# Side-chain changes in a nanobody against a sulfur carrier protein

The target was the molybdopterin synthase sulfur carrier subunit from Caldisericum exile.

Target sequence: MIKVLFFGEVKRILNKDFIEFDFTGSLSALKNELANTFPEVASVLNTCAFAVNKEYKTLNYELKGNEEVAIIPPVGGG

Starting nanobody, numbered sequentially along the chain: DVQLQASGGGSVQAGGSLRLSCVASQNISDFTILGWYRQVPGSQRERVALIDNDDPLYAGSVEGRFTISRDNAKNSIYLQMNNLKPEDSAVYYCRAGSYNAYWGQGTQVTVSS

Structure prediction before any mutation:
Amino acid sequence: MIKVLFFGEVKRILNKDFIEFDFTGSLSALKNELANTFPEVASVLNTCAFAVNKEYKTLNYELKGNEEVAIIPPVGGG
Amino acid sequence: DVQLQASGGGSVQAGGSLRLSCVASQNISDFTILGWYRQVPGSQRERVALIDNDDPLYAGSVEGRFTISRDNAKNSIYLQMNNLKPEDSAVYYCRAGSYNAYWGQGTQVTVSS
């Protein structure tokens, strides 16, 4: 079980602070499952950074379970 | 392997109501995420309503008109649809699970003006 935290535009579109997700796999796979769960943010997710337990990770990072994943959209301009 | 059977679709006039049902082959209490999605041919699938544990979350276009619920004793997920509009016409799919989620085969809802 992981906890996924939403920030910025993702949080605004979903009107939700976090979701609990029964997930194992890479952050890349998690991004895909989030896009399937919330199609309305699928394109924004492609621009987001991912942090696991407050540390930024690349999309090939493998989640170990019981982790907190933050979805951090860019602050405009890239 | 989980099987989901969606039913309750049909044709109604605008302003009418329908209740969709989705019966699961295993205990729905085992799933963190339960939901209803809809799709019109040629468009991407849209989230209609979702329960995260016990916390429901609705798309803005259906809030106040649709209610998602669960009955763990009957292994069932429901979508009560009131004050239906032509733009609600779509195939509705139920979903269970977060990772590699299971999907029902869909039930058609058609709302005529």
């Amino acid at each position: 079980m992981i906890k996924v935290l939403f920030f910025g535009e993702v949080k605004r579109i979903l009107n939700k602070d976090f979701i609990e997700f029964d997930f194992t796999g890479s952050l890349s796979a998690l991004k895909n499952e989030l896009a399937n769960t919330f199609p309305e943010v699928a394109s924004v997710l492609n621009t987001c950074a991912f942090a696991v337990n407050k540390e930024y990770k690349t999309l090939n990072y493998e989640l170990k379970g019981n982790e907190e994943v933050a979805i951090i959209p860019p602050v405009g301009g890239g | 392997d989980v099987q989901l059977q969606a039913s309750g679709g049909g044709s109604v006039q605008a302003g009418g109501s329908l209740r969709l049902s989705c019966v699961a082959s295993q205990n729905i209490s085992d799933f963190t995420i339960l939901g209803w999605y809809r799709q019109v041919p040629g468009s991407q699938r849209e989230r209609v309503a979702l329960i995260d544990n016990d916390d429901p979350l609705y798309a803005g276009s259906v809030e106040g008109r649709f209610t998602i619920s669960r009955d763990n004793a009957k292994n069932s997920i429901y979508l009560q649809m009131n004050n239906l509009k032509p733009e609600d016409s779509a195939v509705y799919y139920c979903r269970a699970g977060s990772y590699n989620a299971y999907w029902g085969q869909g039930t058609q809802v058609t709302v005529s003006s």

All structures and outcomes described here were predicted by computation, and none was measured in an experiment.

## 1. N53R + G97S

Predicted affinity was higher with N53R + G97S, and this variant became the running best. In CDR2, arginine replaced a hydrogen bond to target E20 with packing and a salt bridge. In CDR3, serine hydrogen-bonded to target E33, where glycine had made no lasting contact. Binder R95 also gained a salt bridge to that glutamate, while nearby packing shifted. Both changes plausibly suited these acidic residues, but their contributions could not be separated.

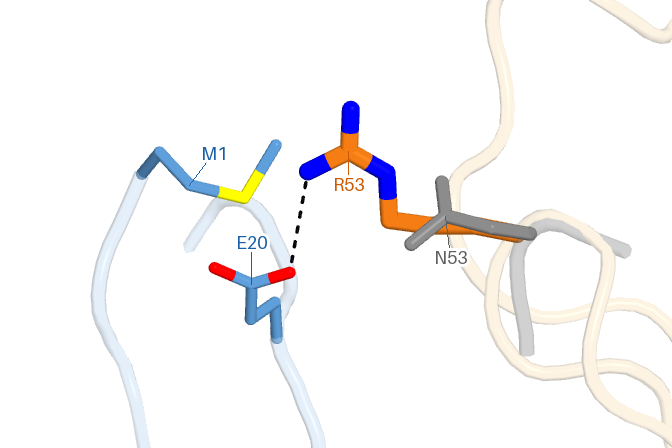
N53R beside target M1 and E20, with the old side chain gray, the new one orange and target residues blue. Dashes in these pictures mark polar contacts in a single prediction; the description keeps to bonds found in a majority of the models.

## 2. D52F + Y99F

D52F + Y99F was expected to reduce affinity and was dropped. In CDR2, D52 had rested against target K16 and I19 and hydrogen-bonded to the backbone of E20. Phenylalanine reached target I19 and F38 but lost that bond. In CDR3, F99 kept the tyrosine's contacts with target D22, F23 and T24, making position 52 the likelier source of the loss.

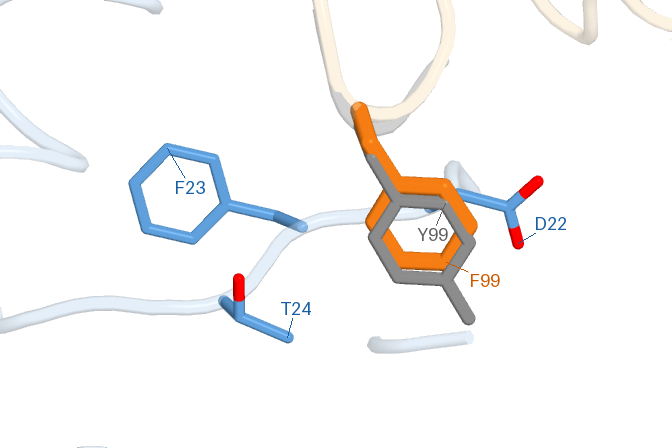
Y99F beside target D22, F23 and T24.

## 3. D52H + S97I

Computed binding stayed about level with D52H + S97I, so the running best was retained. Histidine preserved the contacts with target K16 and I19 and the bond to the E20 backbone. I97 exchanged a hydrogen bond to target E33 for packing against target T37, which binder I33 no longer reached. The gains and losses may have offset each other.

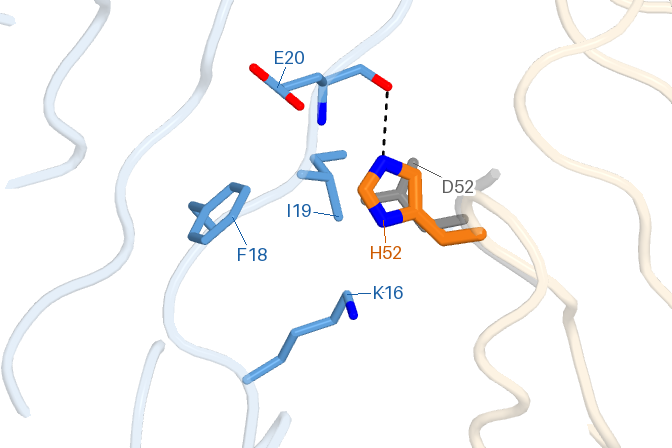
D52H beside target K16, F18, I19 and E20.

## 4. R53N + R95T

With R53N + R95T, predicted affinity was much lower. R53 had formed a salt bridge with target E20, while R95 in CDR3 had paired with target E33, lain against N36 and hydrogen-bonded to T37. The variant could not be placed reliably on the target, so its contacts were unknown. Removing two positive charges that faced glutamates was a plausible cause.

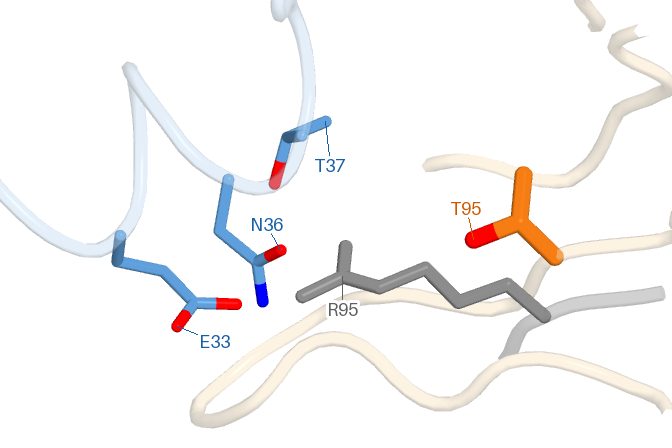
R95T with target E33, N36 and T37.

## 5. I33V + D52E

I33V + D52E was predicted to be harmless but offered no clear gain and was not kept. In CDR1, I33 had packed against target F21 and T37, which the shorter valine only grazed. E52 kept the bond to the target E20 backbone and formed a salt bridge with K16, but brought its charge close to that of E20. The new attraction may have been cancelled by repulsion, looser packing and the loss of binder S97's hydrogen bond.

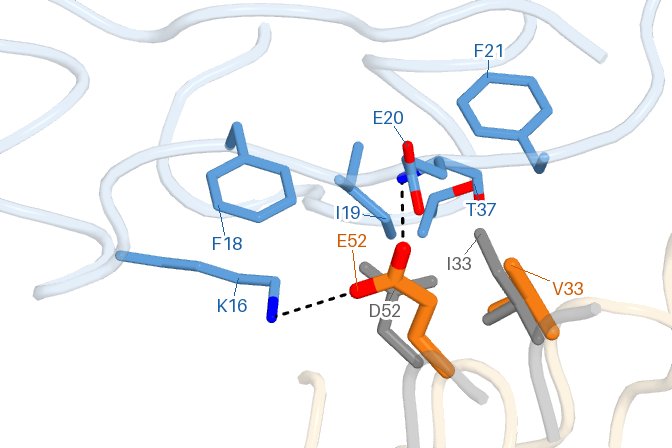
D52E and I33V near target K16, I19, E20, F21 and T37.

## 6. I33A + R53F

Computed binding went down sharply with I33A + R53F. No dependable model of the complex emerged, leaving only the earlier contacts to reason from. Alanine was probably too short to reach target F21 and T37 as isoleucine had, and phenylalanine could not reproduce the arginine's salt bridge to target E20.

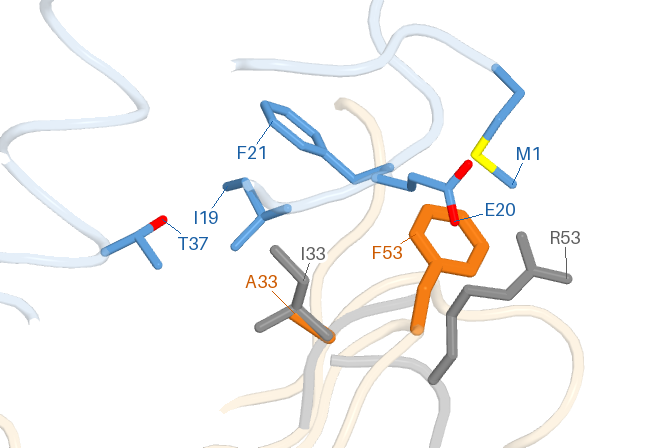
R53F and I33A laid onto the earlier design's pose, near target M1, I19, E20, F21 and T37.

## 7. T32S + Y99N

T32S + Y99N was expected to enhance affinity, and both changes joined the running best. In CDR1, T32 had touched target M1, whereas serine lay against F21 and D22 and hydrogen-bonded to the D22 backbone. N99 stayed against target F23 and T24 and added hydrogen bonds to the backbone and side chain of T24. Binder S98 lost its bond to target D22. Small polar side chains appeared to suit this target loop, whose backbone offered hydrogen-bonding partners.

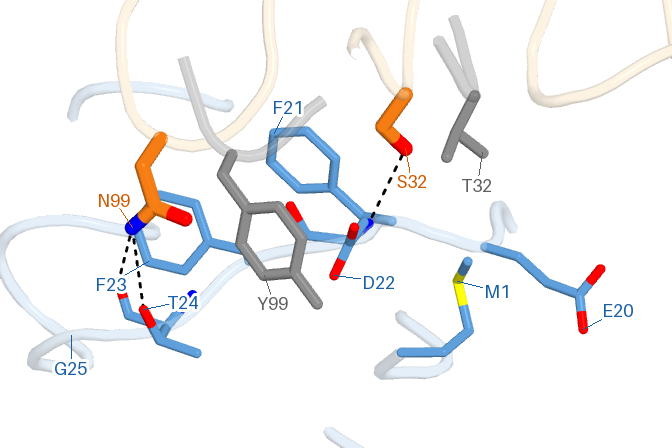
Y99N and T32S near target M1, F21, D22, F23 and T24.

## 8. I33L + P56I

I33L + P56I was predicted to be harmful and was set aside. Leucine kept contact with target F21 but lost T37, which binder L50 picked up. Position 56 in CDR2 had no persistent target contact as either residue. Replacing proline may have altered the loop's shape, since neighbouring D52 and L57 both lost packing, but the contacts did not establish which change was responsible.

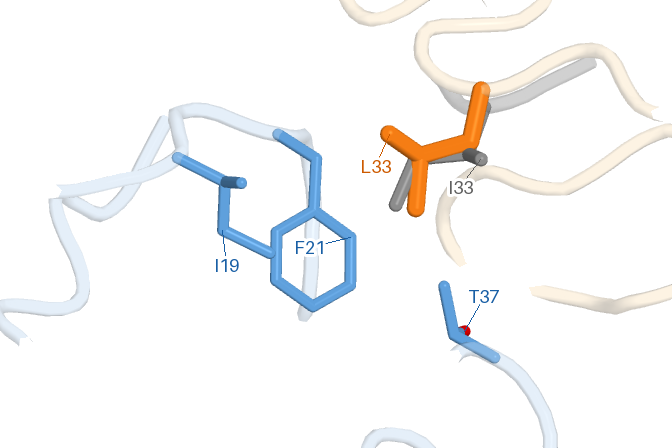
I33L beside target I19, F21 and T37.

## 9. I33L + R53Y

Predicted affinity was lower for I33L + R53Y than for the running best. Leucine lay against target I19 and F21 instead of F21 and T37. Tyrosine gave up the arginine's packing against target E20 and merely brushed M1. Losing a flexible, positive side chain near acidic residues may have mattered, although leucine could have shared the blame.

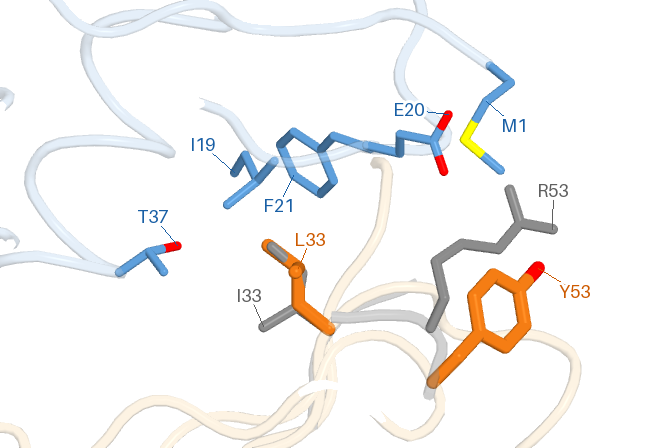
I33L and R53Y near target M1, I19, E20, F21 and T37.

## 10. I33L + D52A

Computed binding went up with I33L + D52A, which became the running best. L33 packed against target F21 and E33. Alanine kept contact with target I19 while giving up the packing and backbone bond at E20. Binder L50 gained target T37, and binder R53 reached target F21.

Removing a negative charge near target E20 may have outweighed the lost bond. Since I33L had also appeared in two poorer variants, its accompanying change seemed decisive, though neither change was tested alone.

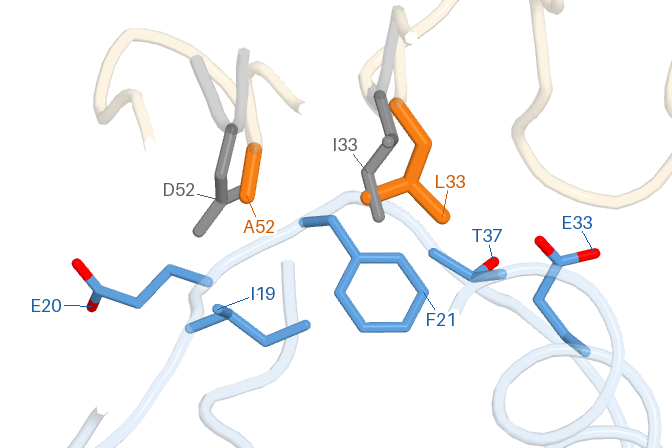
I33L and D52A near target I19, E20, F21, E33 and T37.

## 11. L33A + S98A

L33A + S98A was expected to hurt considerably. A33 lost target E33 and scarcely reached F21, and binder R53 also lost its hold on F21. Position 98 in CDR3 made only glancing contacts before and after. The likelier explanation was therefore missing hydrophobic bulk at position 33, consistent with variant 6.

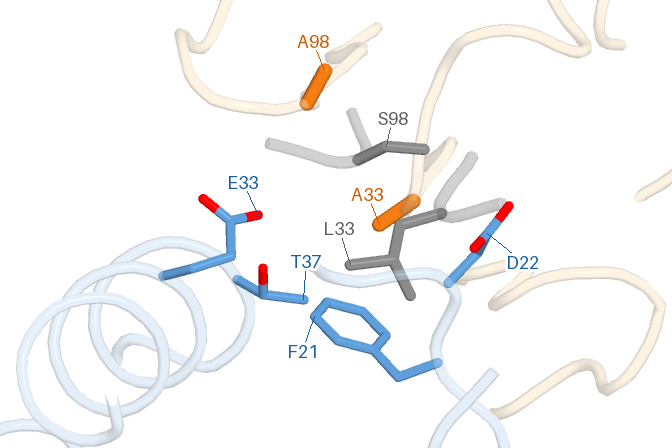
L33A and S98A near target F21, D22, E33 and T37.

## 12. A52L + R53H

For A52L + R53H, predicted affinity was far lower. In the running best, R53 stretched across target M1, E20 and F21 and formed a salt bridge with D22. Histidine, shorter and mostly neutral, touched M1 and bonded to the E20 backbone without that bridge. L52 contacted only target I19, as alanine had, and binder D55 lost its salt bridge to target K16. The lost charge pairs probably contributed.

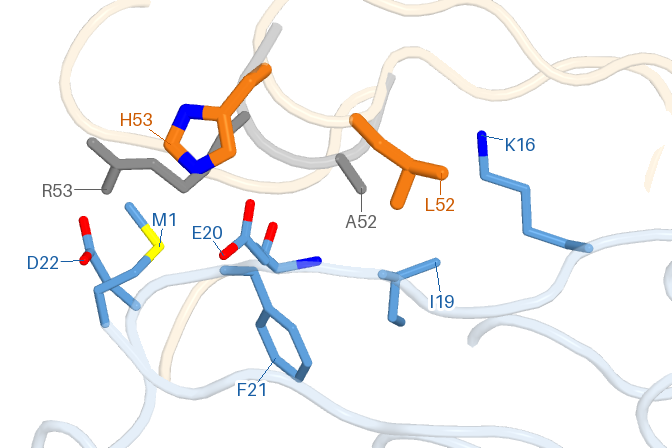
R53H and A52L near target M1, K16, I19, E20, F21 and D22.

## 13. A52I + S98F

Computed binding went down with A52I + S98F. Isoleucine found no partner beyond target I19, while F98 set a nonpolar ring against the charged target D22, which serine had only skimmed. The salt bridge from binder D55 to target K16 disappeared again, suggesting that a larger aliphatic residue at 52 disturbed CDR2.

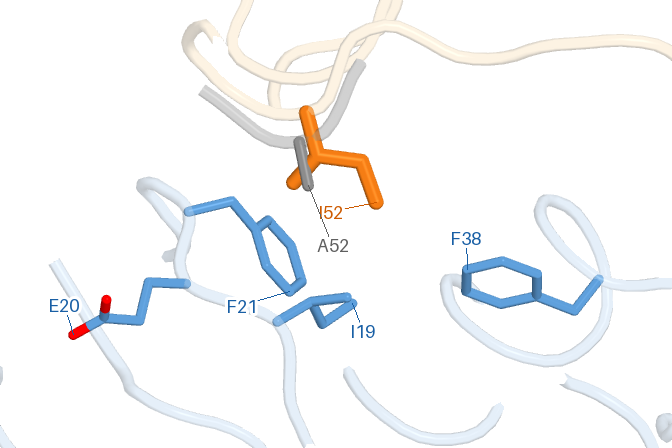
A52I beside target I19, E20, F21 and F38.

## 14. L33Y + R53L

L33Y + R53L was predicted to be very harmful. Tyrosine retained target F21 and bonded to the E20 backbone, but lost target E33. L53 kept none of the arginine's contacts, including the salt bridge to target D22, and binder A52 came away from target I19. The result again pointed to R53, without isolating it.

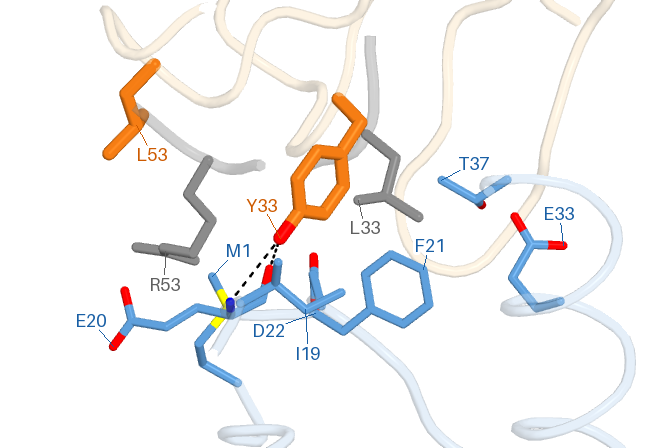
L33Y and R53L near target I19, E20, F21, D22 and E33.

## 15. R95K + N99G

R95K + N99G was expected to reduce affinity. Despite its positive charge, lysine lost the salt bridge to target E33 and the hydrogen bond to T37, bonding instead to the N36 backbone. Arginine's broad guanidinium group was perhaps better able to span these helix residues. Glycine also gave up the asparagine's packing against target F23 and its bonds to T24, so either change could have been costly.

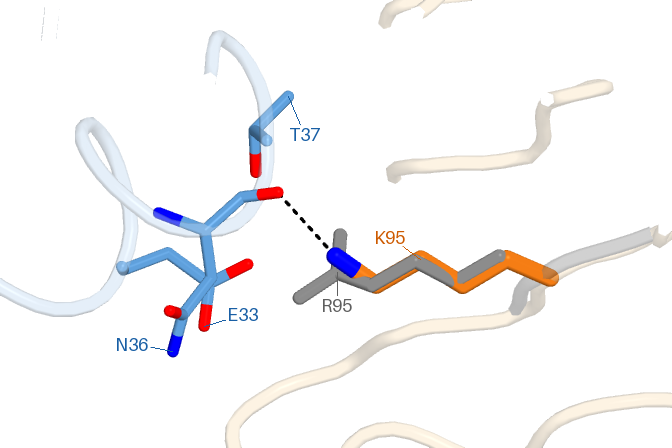
R95K beside target E33, N36 and T37.

## 16. L33F + R95Y

Computed binding went down steeply with L33F + R95Y. Phenylalanine added target I19, T37 and F38 to the leucine's partners. Y95 kept a hydrogen bond to target T37 but lost the salt bridge to E33, and binder S32, R53 and N99 each lost some packing. The rings may have displaced their neighbours, and the added contacts evidently did not compensate.

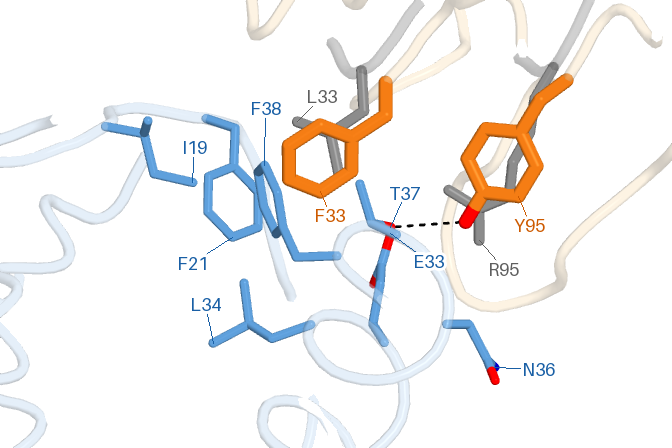
L33F and R95Y near target I19, F21, E33, N36, T37 and F38.

## The final design and what the predictions favored

Variant 10 was the best overall, carrying T32S + I33L + D52A + N53R + G97S + Y99N. Its predicted affinity was much higher than that of the starting nanobody, and its interface was modelled with confidence.

Final sequence: DVQLQASGGGSVQAGGSLRLSCVASQNISDFSLLGWYRQVPGSQRERVALIARDDPLYAGSVEGRFTISRDNAKNSIYLQMNNLKPEDSAVYYCRASSNNAYWGQGTQVTVSS

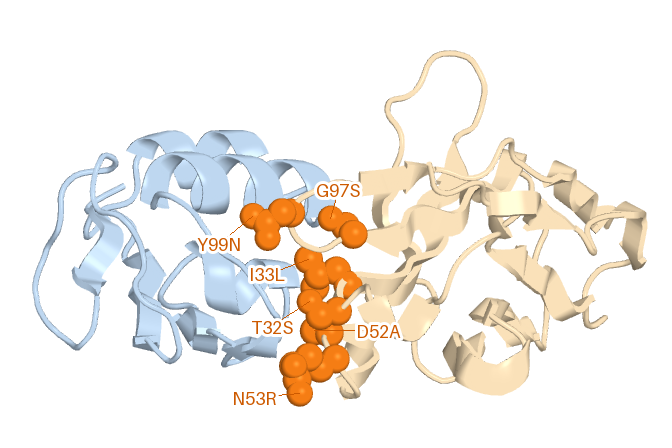
The final complex, with the target pale blue, the binder pale orange and side chains that differ from the start as orange spheres.

Because changes came in pairs, preferences at single positions remained inferences. The predictions favored arginine at binder positions 53 and 95, the first beside target E20 and D22 and the second spanning target E33 to T37. They favored a medium-sized aliphatic residue at 33 against target F21, best as leucine together with alanine at 52 against target I19. Small polar residues supplied hydrogen bonds: S32 to the target D22 backbone, S97 to target E33 and N99 to target T24.

Several binder residues supported the modelled interface but were never varied. Framework Y37 and R47, with CDR2 L50 and L57, covered target T37 to P39, while R47 paired with target E40 and D55 with target K16.

The predictions argued against replacing either arginine at 53 or 95, placing alanine or an aromatic ring at 33, putting a large hydrophobic residue at 52, or removing the hydrogen-bonding side chain at 99.